The target is a Cupin 2 conserved barrel domain protein from Aminomonas paucivorans: MEDREPVVKRLKDLRCFTAPDGSHLAEVLHPHREELPGDGAFSLSWASVPPGGATLPHLLEGRTETYWYLEGSGAMTVGESRISVEAGTAVLVPPGTVQWVENPGPGTLAFLCLVSPPWTEESDRRA

The starting binder is a nanobody: EVQLVESGGGLVQPGGSLRLSCAASGRTFSVSGYGWFRQAPGKGRELVASISSDDDSTYYPDSVEGRFTISRDNAKRMVYLQMNSLRAEDTAVYYCAAAERYHGHLVIAYWGQGTQVTVSS

Backbone model:
Amino acid sequence: MEDREPVVKRLKDLRCFTAPDGSHLAEVLHPHREELPGDGAFSLSWASVPPGGATLPHLLEGRTETYWYLEGSGAMTVGESRISVEAGTAVLVPPGTVQWVENPGPGTLAFLCLVSPPWTEESDRRA
Amino acid sequence: EVQLVESGGGLVQPGGSLRLSCAASGRTFSVSGYGWFRQAPGKGRELVASISSDDDSTYYPDSVEGRFTISRDNAKRMVYLQMNSLRAEDTAVYYCAAAERYHGHLVIAYWGQGTQVTVSS
């Protein structure tokens, strides 16, 4: 069996998109957009939302999206459930379920999103 | 860049109605959704309605569902919030928001300045 080198990603080296409100988003791993070892089962992204920021409701068709909160605290709505979130919180969002995030502040709310199967533009629909 | 200007706020009695308007200008073709948020004194902003720019699908939290309706007129670049059966707890500054899609998230990129709605006897 041939050994393969690890794939190492550092946030500071990723192409990070900065939205006008100061939110930051980076694609960390995507098997359809780079050659990755493994079975190509998921994509991973990182995001941050500044104090007072939020997202609008949207859903992913045919994808499970799991959030892992890294920093800060806030609220997340999944379907009819409103959830308090903080660093160390995981939230699994079933396929086709409306989701959105709020950061009332005062600090940055940051998280990873793992999407399985890998995220595509076609899967991302709004509510 | 997108600019949003709200209007239509005012004083209304409980059970009354108001219609808020949001005029969008600038590079609105990049907007993937609009929302209305409100903020009462001493509280955080909360979403009260959103609408997709793609297919006009809508979302409302339980607190306003059945009472508030978001709509838009793309030709006039207007977003509306019809508020019926108003209650004292609906008193807040109401903000229009525009979101852009970034890597699977609808990130609110632009906010209006707000319009005051006051519901009191």

The site combines a target stretch from Ala54 to His58, which offers backbone hydrogen bonds to the nanobody's CDR3 loop, with a hydrophobic surface including Phe17, Leu25 and Tyr67. The binder's framework and CDR2 cover target Pro57 and Trp100. Numbering is sequential along each chain, not by an antibody scheme. All structures and outcomes here are computed rather than measured.

Each candidate alters the parent, the best design so far.

## Candidate 1: S52Q, G104H

What S52Q and G104H do is sharply reduce predicted binding. In the parent, Ser52 grazes target Arg126, and the Gly104 backbone hydrogen-bonds to target His58. Larger side chains may crowd these spots, but no reliable pose emerges to show it. The parent stays.

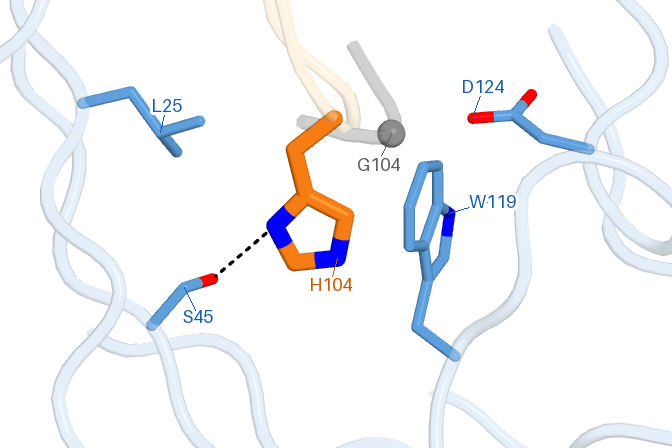
G104H, with the old residue gray and the new orange, beside target Leu25, Ser45, Trp119 and Asp124 in blue. Throughout, dashed lines are the polar contacts of just the one model drawn; only those that persist from model to model count as bonds in the text.

## Candidate 2: Y59E, Y102M

Judged against the parent, Y59E and Y102M confer much weaker predicted binding. Binder Tyr59 normally covers target Pro57, Val98 and Trp100, while binder Tyr102 meets target Phe17 and Leu25. Losing both rings and adding charge plausibly suits these nonpolar surfaces poorly, though the new pose is uncertain. Neither change is kept.

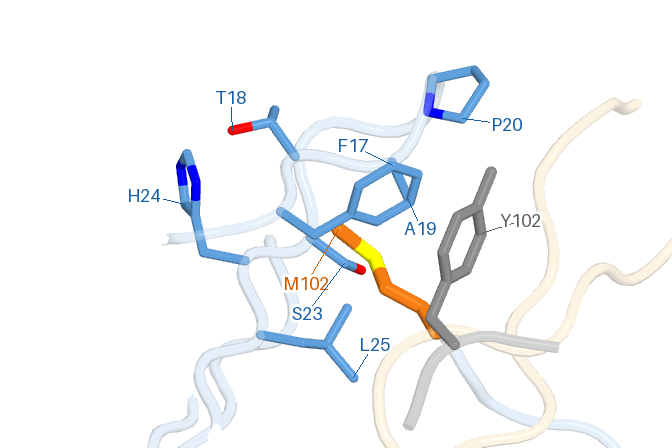
Y102M overlaid on the parent's pose, near target Phe17, Pro20 and Leu25.

## Candidate 3: S52P, Y102F

The S52P, Y102F variant is predicted to bind far worse and is dropped. Phenylalanine preserves the ring that faced target Phe17 and Leu25, whereas proline could distort CDR2 near target Arg126. Proline is the likelier culprit, but there is no dependable structure to check.

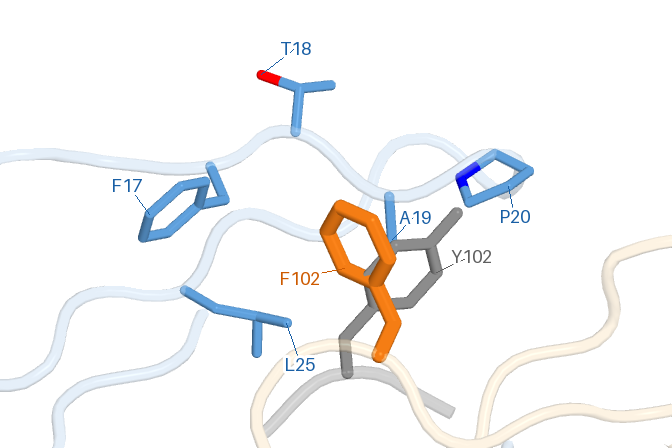
Y102F beside target Phe17, Ala19 and Leu25.

## Candidate 4: Y102F, V107I, A109G

In silico, affinity improves with Y102F, V107I and A109G. Binder Phe102 still meets target Phe17 and Leu25, and the larger Ile107 stays against that leucine. Binder Gly109 only skims target Pro20, where alanine rested, while binder His105 gains target Cys113. A more hydrophobic CDR3 face may help, though no change can be credited alone. This becomes the parent.

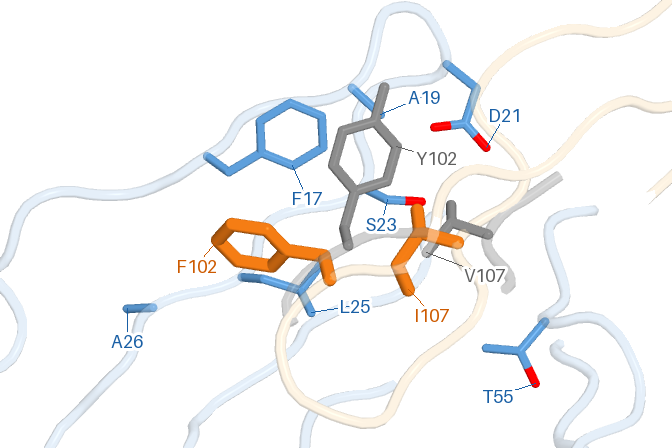
Y102F and V107I near target Phe17, Leu25 and Thr55.

## Candidate 5: S32Y, E100F, H105L

Together, S32Y, E100F and H105L leave predicted binding about where it was. Binder Tyr32 keeps serine's backbone hydrogen bond to target Arg126 and adds packing there. Binder Phe100 reaches target Phe17, Ala19 and Leu25, and binder Leu105 trades target Leu25 for Phe111. The added contacts do not explain the flat result, and the parent stands.

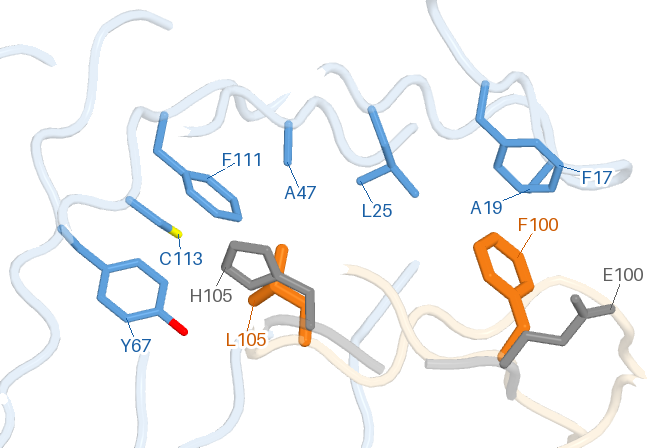
H105L and E100F among target Phe17, Leu25, Tyr67 and Phe111.

## Candidate 6: T58W, Y59D, G104T

Compared with the parent, T58W, Y59D and G104T greatly diminish predicted binding and are discarded. Binder Thr58 only brushed target Ala127, but Y59D removes a ring that both packed against and hydrogen-bonded to target Trp100. G104T may also strain the binder's backbone beside target His58. Without a trustworthy pose, the cause remains uncertain.

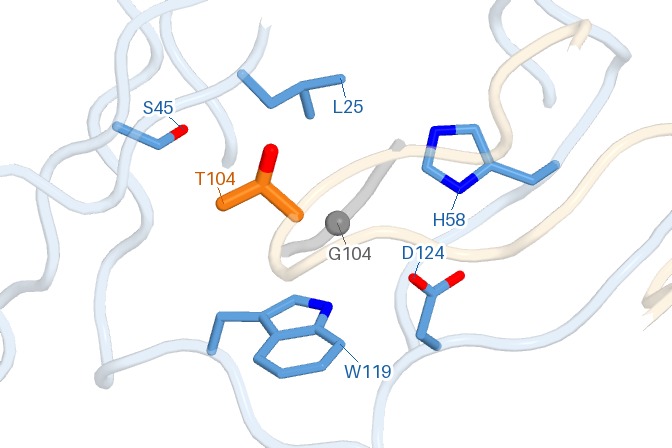
G104T overlaid on the parent's pose, near target His58, Trp119 and Asp124.

## Candidate 7: E100F, H105L

The E100F, H105L variant is predicted to bind better and becomes the parent. Binder Glu100 had no steady partner, whereas phenylalanine meets target Phe17. Binder Leu105 nestles against target Tyr67, Phe111 and Cys113, a pocket that probably prefers leucine to polar histidine. Candidate 5 differs only by S32Y, so that tyrosine appears to cancel the gain.

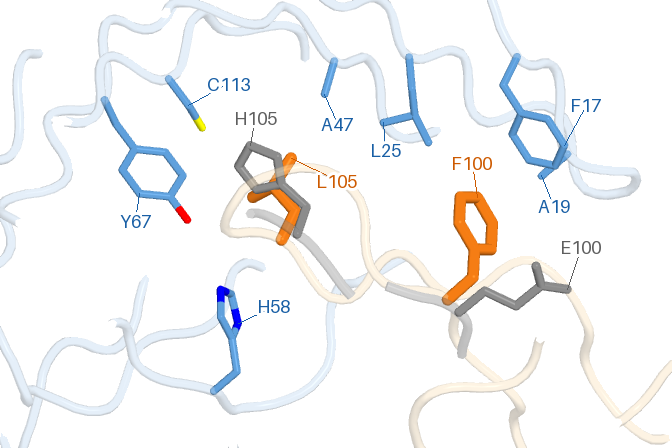
H105L and E100F near target Phe17, Tyr67 and Cys113.

## Candidate 8: G33V, F102Q

Computed affinity declines steeply with G33V and F102Q, so the parent stays. The nanobody docks differently, and its Val33 loses glycine's faint contact with target Leu56. Binder Phe102 lay against target Leu25, Ala26 and Glu27; glutamine instead meets target Leu25 and Trp119. A polar amide may anchor the loop less well, though valine could also be responsible.

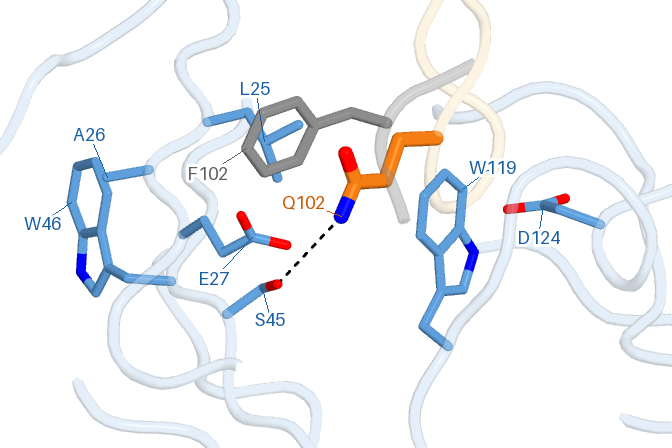
F102Q near target Leu25, Ala26, Glu27 and Trp119.

## Candidate 9: G33V, S57D, F100L

What G33V, S57D and F100L do is greatly weaken modelled binding, and none is kept. The pose changes, leaving all three without steady target contacts and removing the ring that met target Phe17. G33V is common to both displaced candidates, making it a suspect.

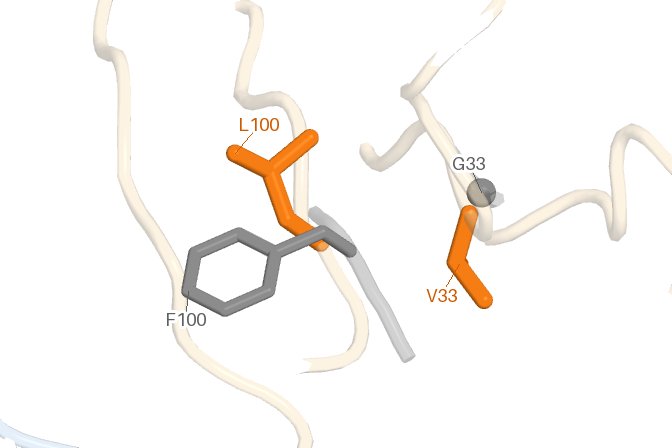
F100L and G33V with the parent overlaid on the new pose, and no target residue close enough to draw.

## Candidate 10: V31I, Y110W

Judged against the parent, V31I and Y110W confer improved predicted binding, and both carry forward. Binder residue 31 has no steady target contact either way, while Trp110 offers target Pro20 a broader ring. Binder Ser52 and Ser57 gain hydrogen bonds to the target backbone at Arg125 and Ala127. These gains may outweigh losses elsewhere, including binder Tyr59's hydrogen bond to target Trp100.

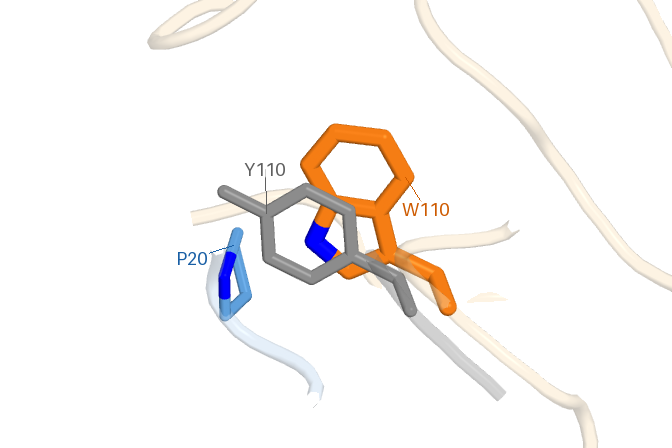
Y110W beside target Pro20.

## Candidate 11: D54T, D55E, L105I

The D54T, D55E, L105I variant is expected to bind far worse and is set aside. The parent's aspartates lie near target Arg125, and its Leu105 occupies the pocket at target Phe111. Isoleucine branches closer to the backbone and may fit poorly, but no credible pose is available to separate the effects.

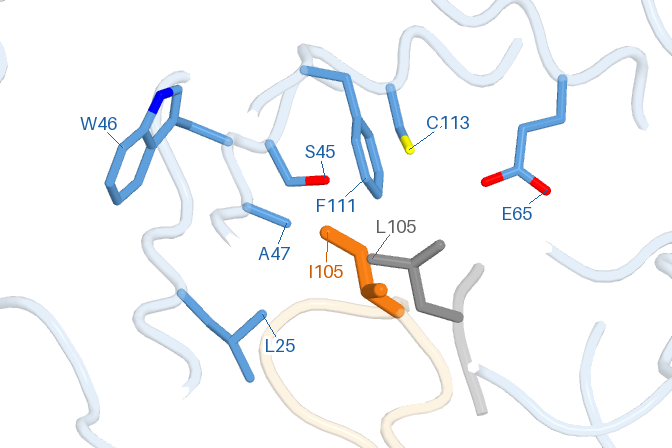
L105I overlaid on the parent's pose, near target Leu25, Phe111 and Cys113.

## Candidate 12: G104H, L106I, I108L

In silico, affinity declines with G104H, L106I and I108L. Binder residues 106 and 108 keep their backbone bonds to target Leu56 and Ala54. Binder His104 adds packing against target Leu60, Cys113, Val115 and Trp119, but neighbouring Leu105 loses target Tyr67 and binder Phe37 loses target Leu56. The extra bulk may unseat existing contacts. The parent remains.

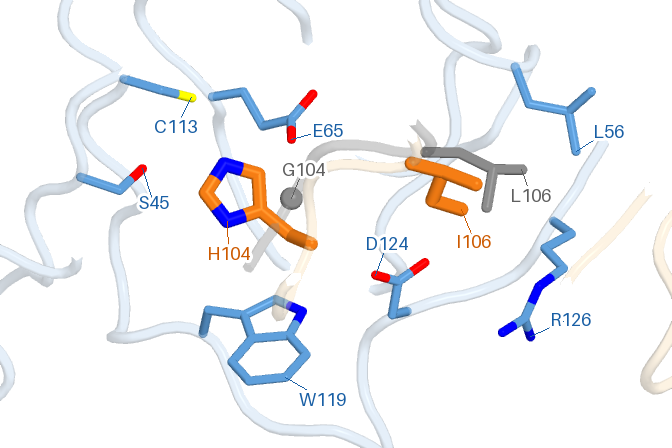
G104H and L106I near target Leu56, Cys113 and Trp119.

## Candidate 13: F29I, D54Y, L106A

Together, F29I, D54Y and L106A boost predicted binding, giving a new parent. Binder Ile29 gives up contact with target Phe17, and binder Tyr54 lies against target Arg125 as aspartate did. Binder Ala106 retains the backbone bond to target Leu56 and packing with Leu56 and His58. Meanwhile, binder Arg101 gains contact with that histidine and a hydrogen bond to target Arg126's backbone. The smaller alanine may make room, though its effect is not isolated.

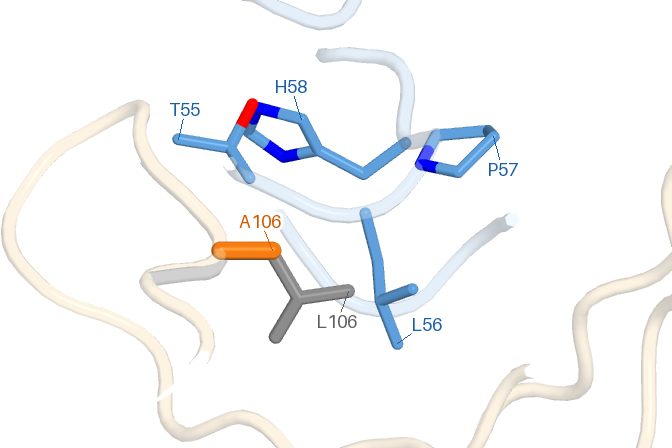
L106A beside target Thr55, Leu56, Pro57 and His58.

## Candidate 14: G33V, S50V, Y54D

Relative to the parent, G33V, S50V and Y54D confer much poorer predicted binding and are dropped. Both valines add packing against target Leu56, and binder Asp54 still meets target Arg125. However, binder Arg45 and His103 lose hydrogen bonds to target Gly52 and Glu27, respectively. The branched valines may nudge the surfaces out of alignment.

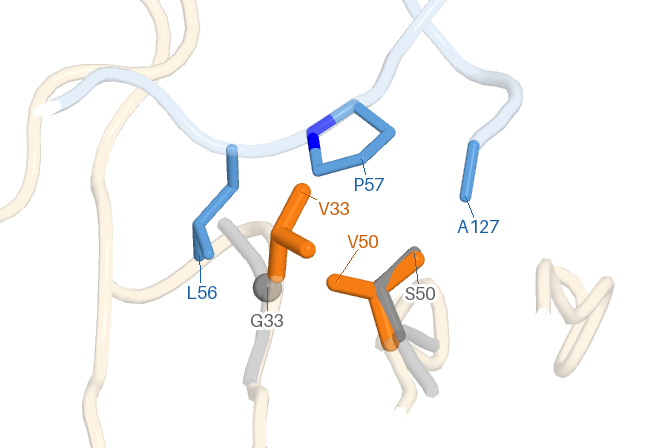
S50V and G33V near target Leu56, Pro57 and Ala127.

## Candidate 15: G33L, Y54N, H103Q

The G33L, Y54N, H103Q variant is predicted to bind about as well as the parent, which stays. Binder Leu33 reaches target Leu56 and Ala127, so this position can accept some bulk. Binder Asn54 still meets target Arg125. Binder Gln103 preserves histidine's hydrogen bond to target Glu27 and its packing with target Trp119, suggesting that either polar side chain can serve.

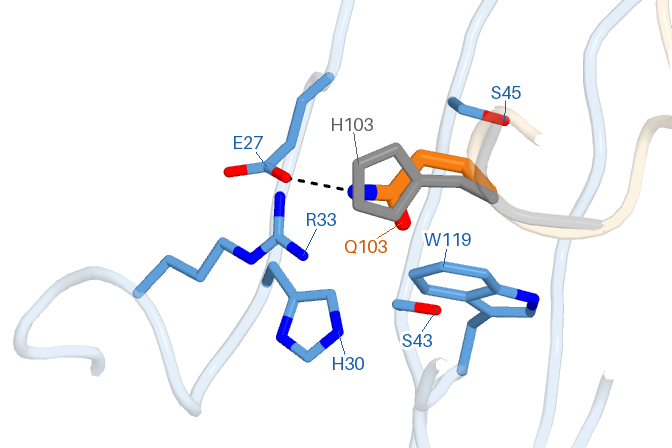
H103Q near target Glu27, Ser45 and Trp119.

## What the predictions favor

The best design is candidate 13, with a confidently modelled interface and far better predicted binding than the start: EVQLVESGGGLVQPGGSLRLSCAASGRTISISGYGWFRQAPGKGRELVASISSYDDSTYYPDSVEGRFTISRDNAKRMVYLQMNSLRAEDTAVYYCAAAFRFHGLAIIGWWGQGTQVTVSS

It carries F29I, V31I, D54Y, E100F, Y102F, H105L, L106A, V107I, A109G and Y110W.

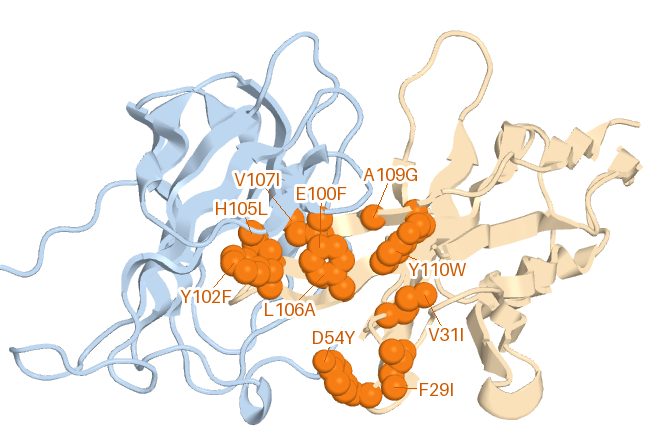
The final complex, with the target pale blue, the binder pale orange and changed side chains as orange spheres.

The predictions favor a CDR3 whose residues 106 and 108 pair backbones with target Leu56 and Ala54, with alanine sufficient at 106. Around that pairing they favor hydrophobic binder side chains: Phe100, Phe102 and Ile107 over the target's Phe17 and Leu25 patch, Leu105 against target Tyr67, Phe111 and Cys113, and Trp110 on target Pro20.

The favored designs also keep binder Arg101 for a salt bridge with target Asp124, a hydrogen-bonding residue at 103 for target Glu27, and glycine at 104. Outside CDR3, binder Phe37, Leu47 and Tyr59 cover target Leu56, Pro57 and Trp100, while binder Ser52 and Ser57 bond to the target's tail.

Since changes came in groups, the warnings are tentative. The predictions argue against acidic residues at binder position 59, valine at 33, tyrosine at 32, nonaromatic residues at 102, and replacing Ser52 or Gly104. They favor extra packing only when the interface's main anchors stay in place.